# Mutating a minibinder against a PRORP domain-containing protein

The target is the pentacotripeptide-repeat region of a PRORP domain-containing protein from Selaginella moellendorffii.

Target sequence: MRHRNSISWNTLLVSYAQNEHTTTGKAFFSTLPEQNLVSWNVVIGMYALNGQTAQSLELFRNCVADGVKLDDVSFTSALIALSHSGEVDDSLFLFKSMITDYLVTPGKQQYGCIISLFARGGYDRSCKELIDTMPFFPDTHD

Starting binder sequence: NLLERFARAEEIAQNNPSLHELFDGFAQEYFLLQVDILGLKMHAGGDEELEEEYDEEFEEEGERLLNRFERKVEEILRRQ

Structure prediction before any mutation:
Amino acid sequence: MRHRNSISWNTLLVSYAQNEHTTTGKAFFSTLPEQNLVSWNVVIGMYALNGQTAQSLELFRNCVADGVKLDDVSFTSALIALSHSGEVDDSLFLFKSMITDYLVTPGKQQYGCIISLFARGGYDRSCKELIDTMPFFPDTHD
Amino acid sequence: NLLERFARAEEIAQNNPSLHELFDGFAQEYFLLQVDILGLKMHAGGDEELEEEYDEEFEEEGERLLNRFERKVEEILRRQ
Repeated sequence: MRHRNSISWNTLLVSYAQNEHTTTGKAFFSTLPEQNLVSWNVVIGMYALNGQTAQSLELFRNCVADGVKLDDVSFTSALIALSHSGEVDDSLFLFKSMITDYLVTPGKQQYGCIISLFARGGYDRSCKELIDTMPFFPDTHD
Repeated sequence: NLLERFARAEEIAQNNPSLHELFDGFAQEYFLLQVDILGLKMHAGGDEELEEEYDEEFEEEGERLLNRFERKVEEILRRQ
């Protein structure tokens, strides 16, 4: 009698993502019995970090179509993908959608993605103003 | 001038916990306005006249945001 497989499906998927085996990771994701928010976020992030912006965004849209409720990790992954591509308009649209359409409050990571986009475009002074006025600064009211 | 008004608004909110949520909402709107204007300026391709128009738009809309925030602060404090 063979030993039961004790390896989590998501653990294997993370391994493919970490080793930049995007084709294999996507194929494995497609064969999972259940695709939950964690598995979606892993593959969206996998393509984003590999610079495959179009594939990452298609997966993001498919996650929504599958009825999975997105979280801040989902948006960070998509924003990373867009920021690497330099797509300013798409990045700002997604960031605004996060707030207005999905009602997910941006955290420091999402604000940071947008600020990075402008910093890479050479708007260093404007980025200082953005940092100084963003909502998540330290205060006495922890 | 807008930054100075923002800093005063921030100080007021920090000293009054009942205004914290109102200020966070205002700061989010202000950030969105800033990035909208920067996005437009990036597309202007160095056209100084067009960038100046966008800077004027920022000043007008930023003033409207600050005026609205300040009115809401007055309403909240008046009800104390």

All structures and binding changes here are computed predictions, unconfirmed by experiment.

## 1. E10R

The mutation E10R is predicted to be beneficial. In the binder's first helix, E10 has no stable partner, whereas arginine hydrogen-bonds to the backbone of target D132 and M134 and rests against target F137. It probably helps by supplying hydrogen-bond donors, which glutamate lacks. Although binder F31 loses contact with target M134, this mutant becomes the template, the design that receives further mutations.

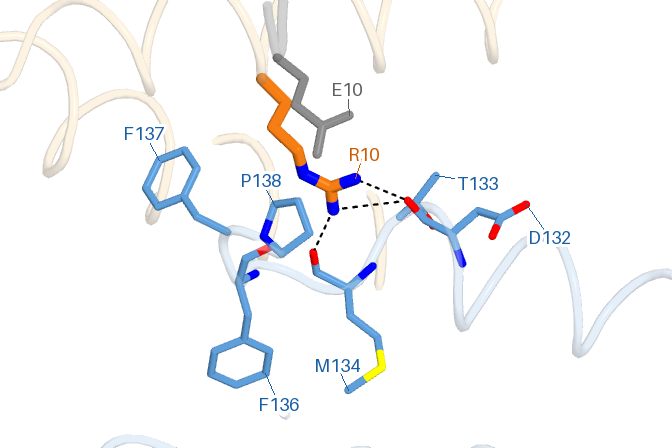
E10R near target D132, M134 and F137, with the old side chain gray, the new one orange and target residues blue. Dashes in these pictures mark polar contacts in a single prediction; the text goes by what most predictions agree on, which may be fewer bonds.

## 2. F23W

F23W, in the second helix, is predicted to be neutral. Both rings lie against target F137, so the larger one finds no new partner, though binder F31 regains target M134. The template is unchanged.

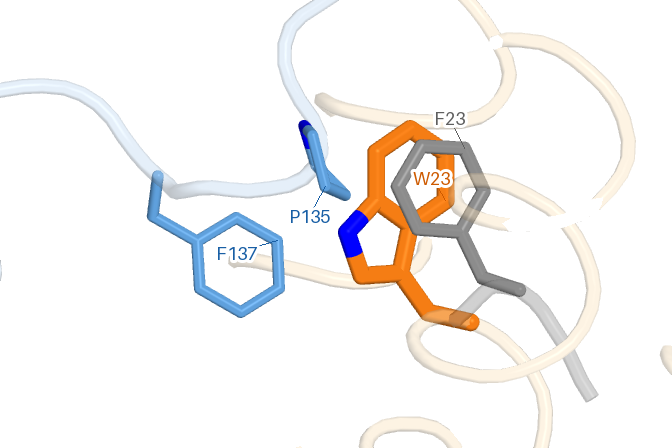
F23W beside target P135 and F137.

## 3. Q28F+Q34A

The prediction for Q28F+Q34A is strongly deleterious. Within the second helix, F28 extends glutamine's contact with target I99 to F95 and P106. Alanine at 34, however, loses the hydrogen bond to target T133 and only grazes L130. Farther along, binder M42 and H43 lose target V88 and D89, respectively. These losses may outweigh the ring's added packing, and the template stays.

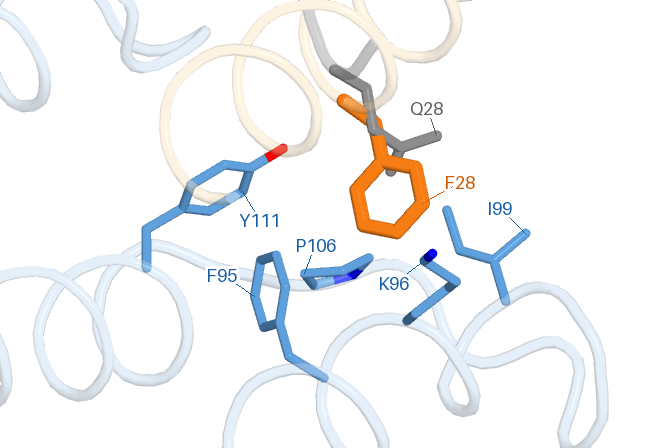
Q28F near target F95, I99 and P106.

## 4. R10Y+L38G

R10Y+L38G is also predicted to be strongly deleterious and is dropped. No reliable bound structure emerges, so the new contacts are unknown. The mutant gives up both arginine's hydrogen-bonding group and the second-helix leucine that sits against target F118, S126 and L130. Glycine also tends to destabilize helices, but either mutation could be responsible.

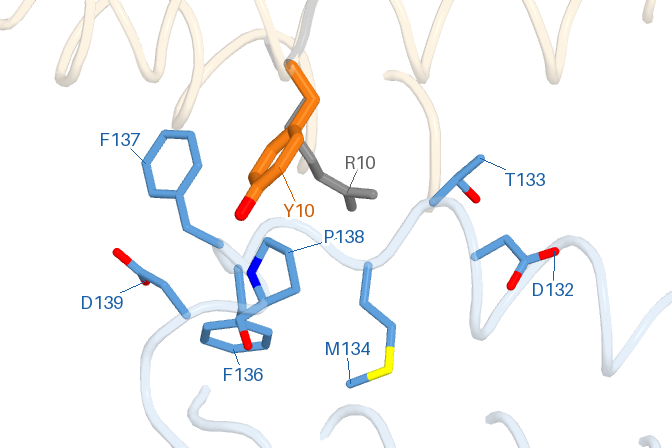
R10Y laid onto the template's pose, near target D132, M134 and F137.

## 5. F6R+Q34N

Combining F6R+Q34N is predicted to be deleterious. In the first helix, arginine touches target T133 as phenylalanine did. N34 keeps its contact with target L130 but loses the hydrogen bond to T133, plausibly because it is one carbon shorter than glutamine. Binder R10 also shifts from target F137 to F136. Neither mutation is kept.

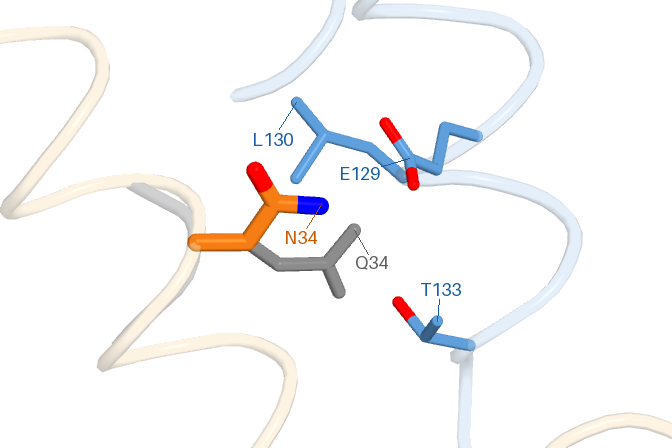
Q34N beside target E129, L130 and T133.

## 6. R10E+N15K+E29D

For R10E+N15K+E29D, the predicted effect is strongly deleterious, and the template stands. Restoring glutamate removes the backbone hydrogen bonds and leaves only glancing contact with target D132 and F137. Binder positions 15 and 29 have no lasting target contact before or after. Undoing the first mutation probably explains part of the decline, though the other two may contribute.

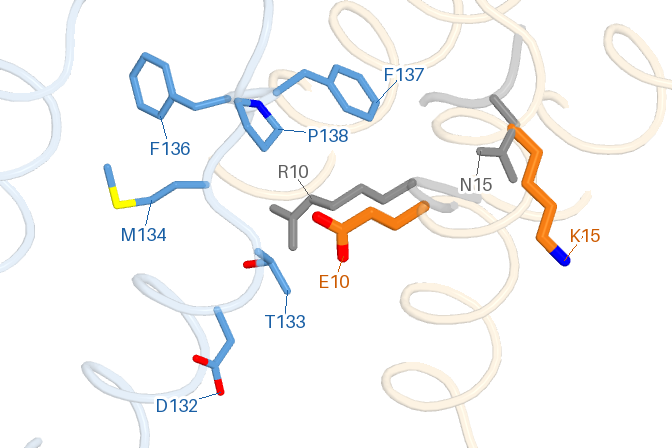
R10E and N15K, with target D132, M134 and F137.

## 7. A27M+L32V+L38I

A27M+L32V+L38I is predicted to be strongly deleterious and is discarded, with no dependable pose to inspect. In the template, A27 meets target P135, L32 meets F95, and L38 meets F118, S126 and L130. Methionine might crowd the proline, while valine and isoleucine branch close to the backbone and may fit this helix less well than leucine.

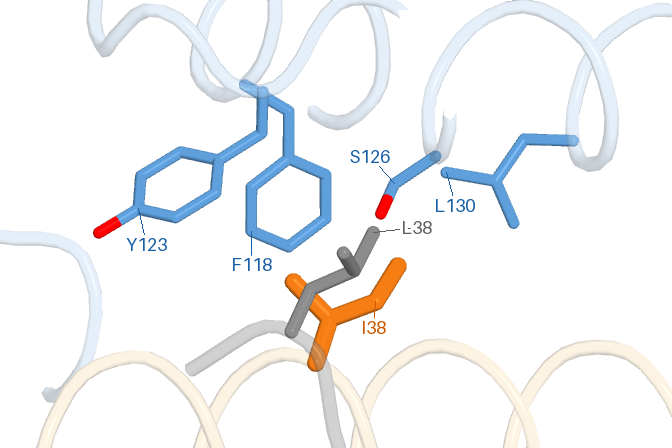
L38I among target F118, Y123, S126 and L130.

## 8. Q28Y+V73I

The pair Q28Y+V73I is predicted to be beneficial and becomes the template. Glutamine reaches only target I99, while tyrosine also covers F95, a natural partner for an aromatic ring. Position 73, in the third helix, makes no consistent target contact either way. Y28 is thus the likelier contributor, although it is not tested alone. Its resemblance to F28 also casts suspicion on Q34A in mutant 3.

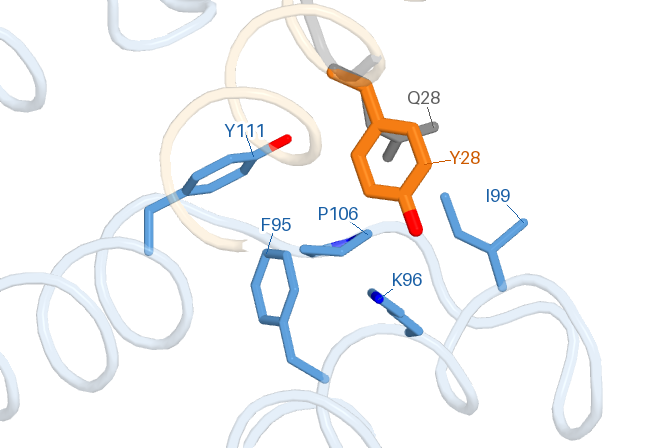
Q28Y near target F95, I99 and P106.

## 9. K41E

On its own, K41E is predicted to be strongly deleterious, so lysine stays. This second-helix lysine merely brushes target Y123, and glutamate has no steady partner. Such a small contact change does not explain the result. Reversing the charge might disturb longer-range electrostatics or the binder's own helix.

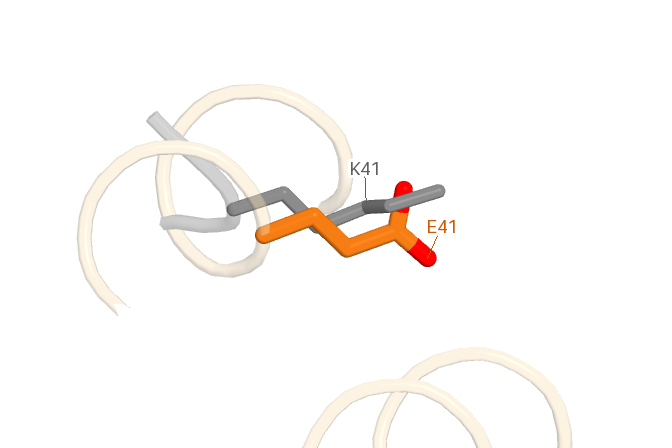
K41E, with no target residue close enough to be drawn.

## 10. R10D+F23M+L32Y

A strongly deleterious effect is predicted for R10D+F23M+L32Y, which yields no trustworthy complex and is set aside. Aspartate cannot donate arginine's hydrogen bonds, methionine removes the ring beside target F137, and tyrosine adds bulk where leucine meets target F95 and K96. Their separate effects are unknown.

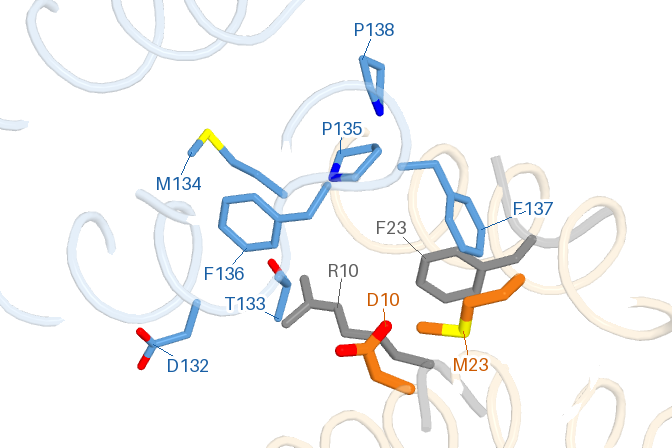
R10D and F23M near target D132, M134, P135 and F137.

## 11. R10Q

R10Q is predicted to be neutral, and the template keeps arginine. Glutamine retains the backbone hydrogen bond to target D132 but loses the one to M134. Along with binder A13, Q14 and H20, it now contacts target F136 instead of F137. This suggests that a hydrogen-bond donor at position 10 matters more than positive charge, and that the target loop can offer either ring.

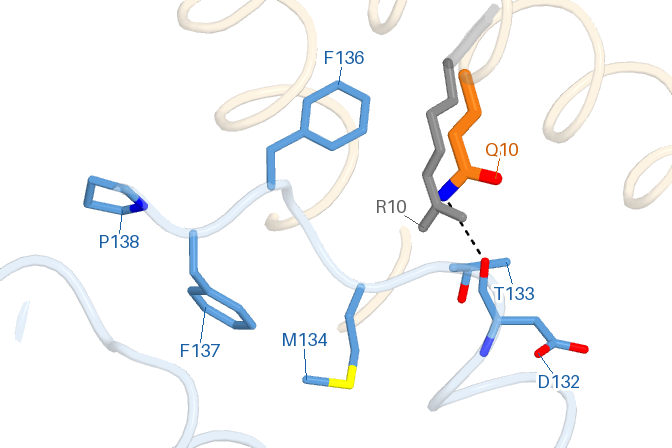
R10Q near target D132, F136 and F137.

## 12. F23W+G39Q+E74A

Together, F23W+G39Q+E74A are predicted to be beneficial, and all three enter the template. W23 keeps target F137 and now also packs against P135 and hydrogen-bonds to its backbone. In the second helix, G39 only skims target V88 and F118, whereas glutamine hydrogen-bonds to D89 and leans on L92. Third-helix position 74 stays out of the interface.

Since F23W alone is predicted to be neutral on an earlier template, Q39 is a plausible source of the gain. Tryptophan's new contacts, however, prevent a clean assignment.

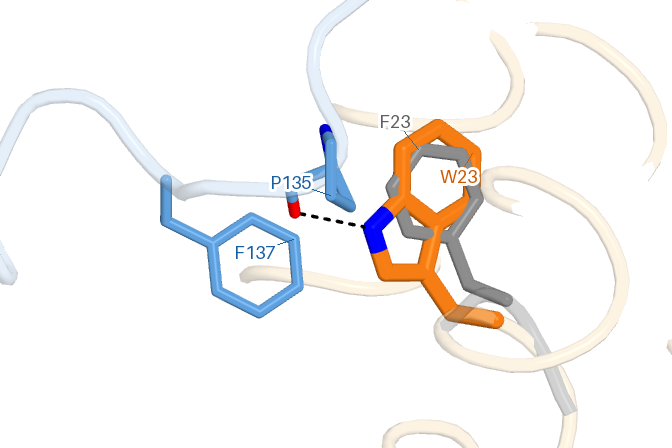
F23W with target P135 and F137.

## 13. L3M+L38F

L3M+L38F is predicted to be deleterious and is not adopted. Near the start of the first helix, methionine turns a faint contact with target T133 into packing against E129 and T133. F38 meets the same target residues as leucine: F118, S126 and L130. The contacts offer no clear explanation, although the ring could fit less comfortably.

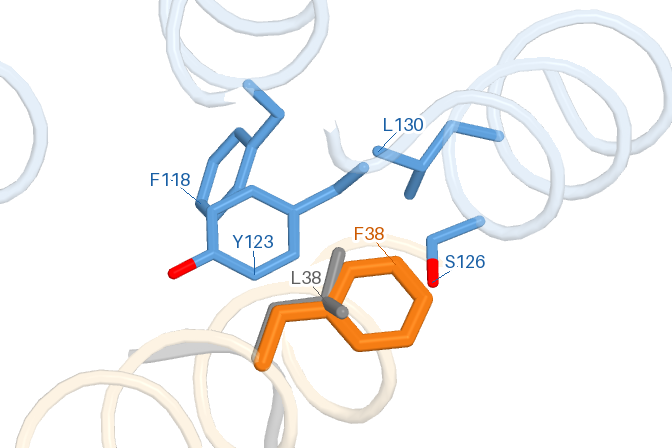
L38F beside target F118, S126 and L130.

## 14. F31L+V35T

With F31L+V35T, the prediction is strongly deleterious and the binding pose is unresolved. Both residues sit at the center of the second helix's hydrophobic face. F31 nestles among target F95, Y111, I114, I115 and L130, while V35 meets L92, F118 and L130. Shrinking one and making the other polar probably disrupts this packing. The template retains both originals.

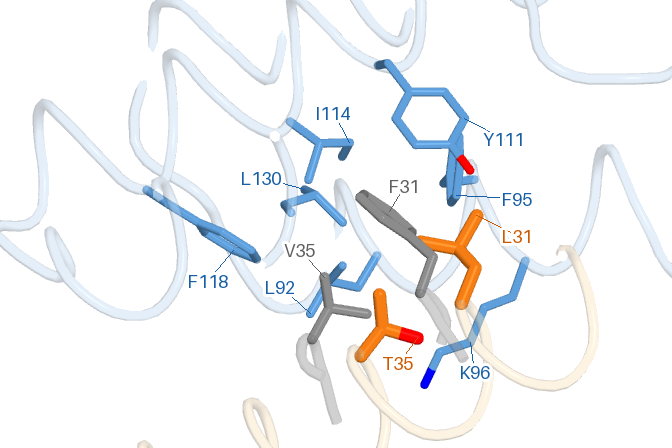
F31L and V35T among target L92, F95, Y111, I114, F118 and L130.

## 15. R10K+Y28D+F31S

The triple mutant R10K+Y28D+F31S is predicted to be deleterious and is left behind. Lysine hydrogen-bonds to the backbone of target M134 and F136, replacing arginine's bonds to D132 and M134. D28 loses target F95 but keeps I99 and hydrogen-bonds to T105. S31 trades phenylalanine's extensive packing for a hydrogen bond to target Y111, and binder V35 loses target F118 and L130. The new polar contacts apparently cannot make up for the lost hydrophobic ones.

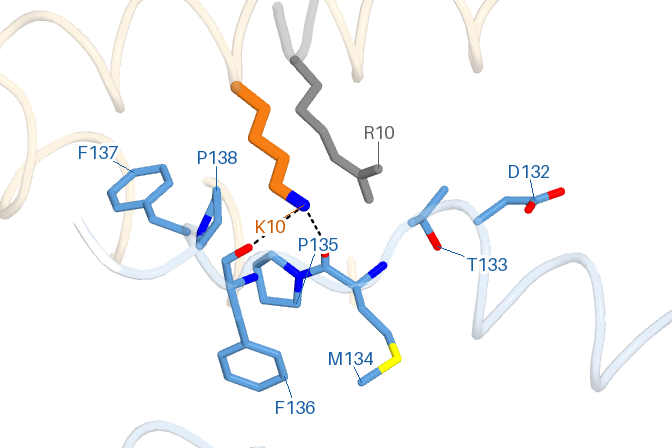
R10K near target M134, P135, F136 and F137.

## 16. Q34H+M42I

Q34H+M42I is predicted to be deleterious, leaving the template unchanged. Histidine preserves the contact with target L130 and the hydrogen bond to T133, and adds E129. Late in the second helix, isoleucine keeps target Y123 but exchanges V88 for F118. The contacts do not clearly account for the decline, and keeping the T133 bond is evidently no guarantee of a good outcome.

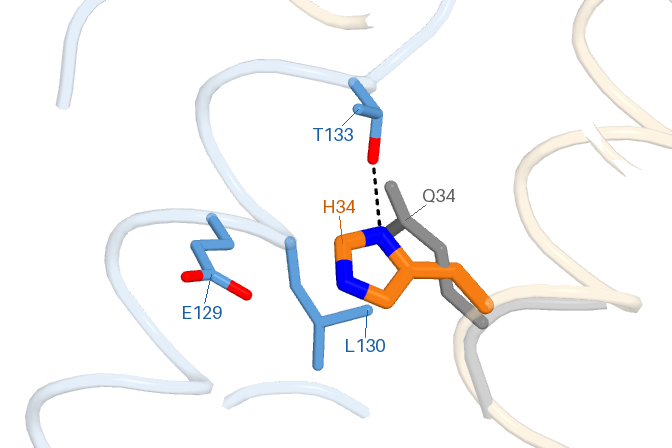
Q34H beside target E129, L130 and T133.

## What the predictions favor

The best design is mutant 12, carrying E10R+F23W+Q28Y+G39Q+V73I+E74A. It is predicted to bind far better than the starting design, with a confidently modelled interface.

Final binder sequence: NLLERFARAREIAQNNPSLHELWDGFAYEYFLLQVDILQLKMHAGGDEELEEEYDEEFEEEGERLLNRFERKIAEILRRQ

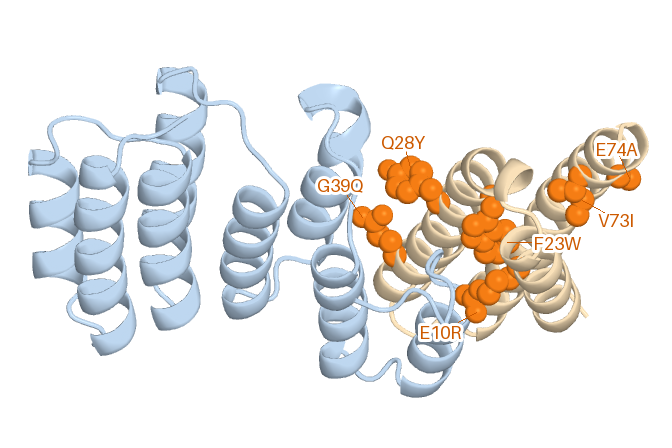
The final complex, with the target pale blue, the binder pale orange and side chains that differ from the start as orange spheres.

The predictions favor a hydrophobic face on the binder's second helix. Aromatic Y28 and F31 and aliphatic L32, V35, L38 and M42 cover the target surface around V88, L92, F95, I99, F118 and L130. Polar residues border this face: Q34 hydrogen-bonds to target T133, D36 forms a salt bridge with K96, and Q39 and H43 hydrogen-bond to D89.

Toward target residues 132 to 137, the models favor a long hydrogen-bond donor at binder position 10, either arginine or glutamine. An aromatic residue at 23 and the small A27 complete the contact with target F137 and P135.

The predictions argue against acidic residues at binder positions 10 and 41, smaller or polar residues at 31 and 35, and replacing Q34 or L38. Of these warnings, only those about glutamate at 10 and 41 rest on single mutations; the rest are inferred from combinations.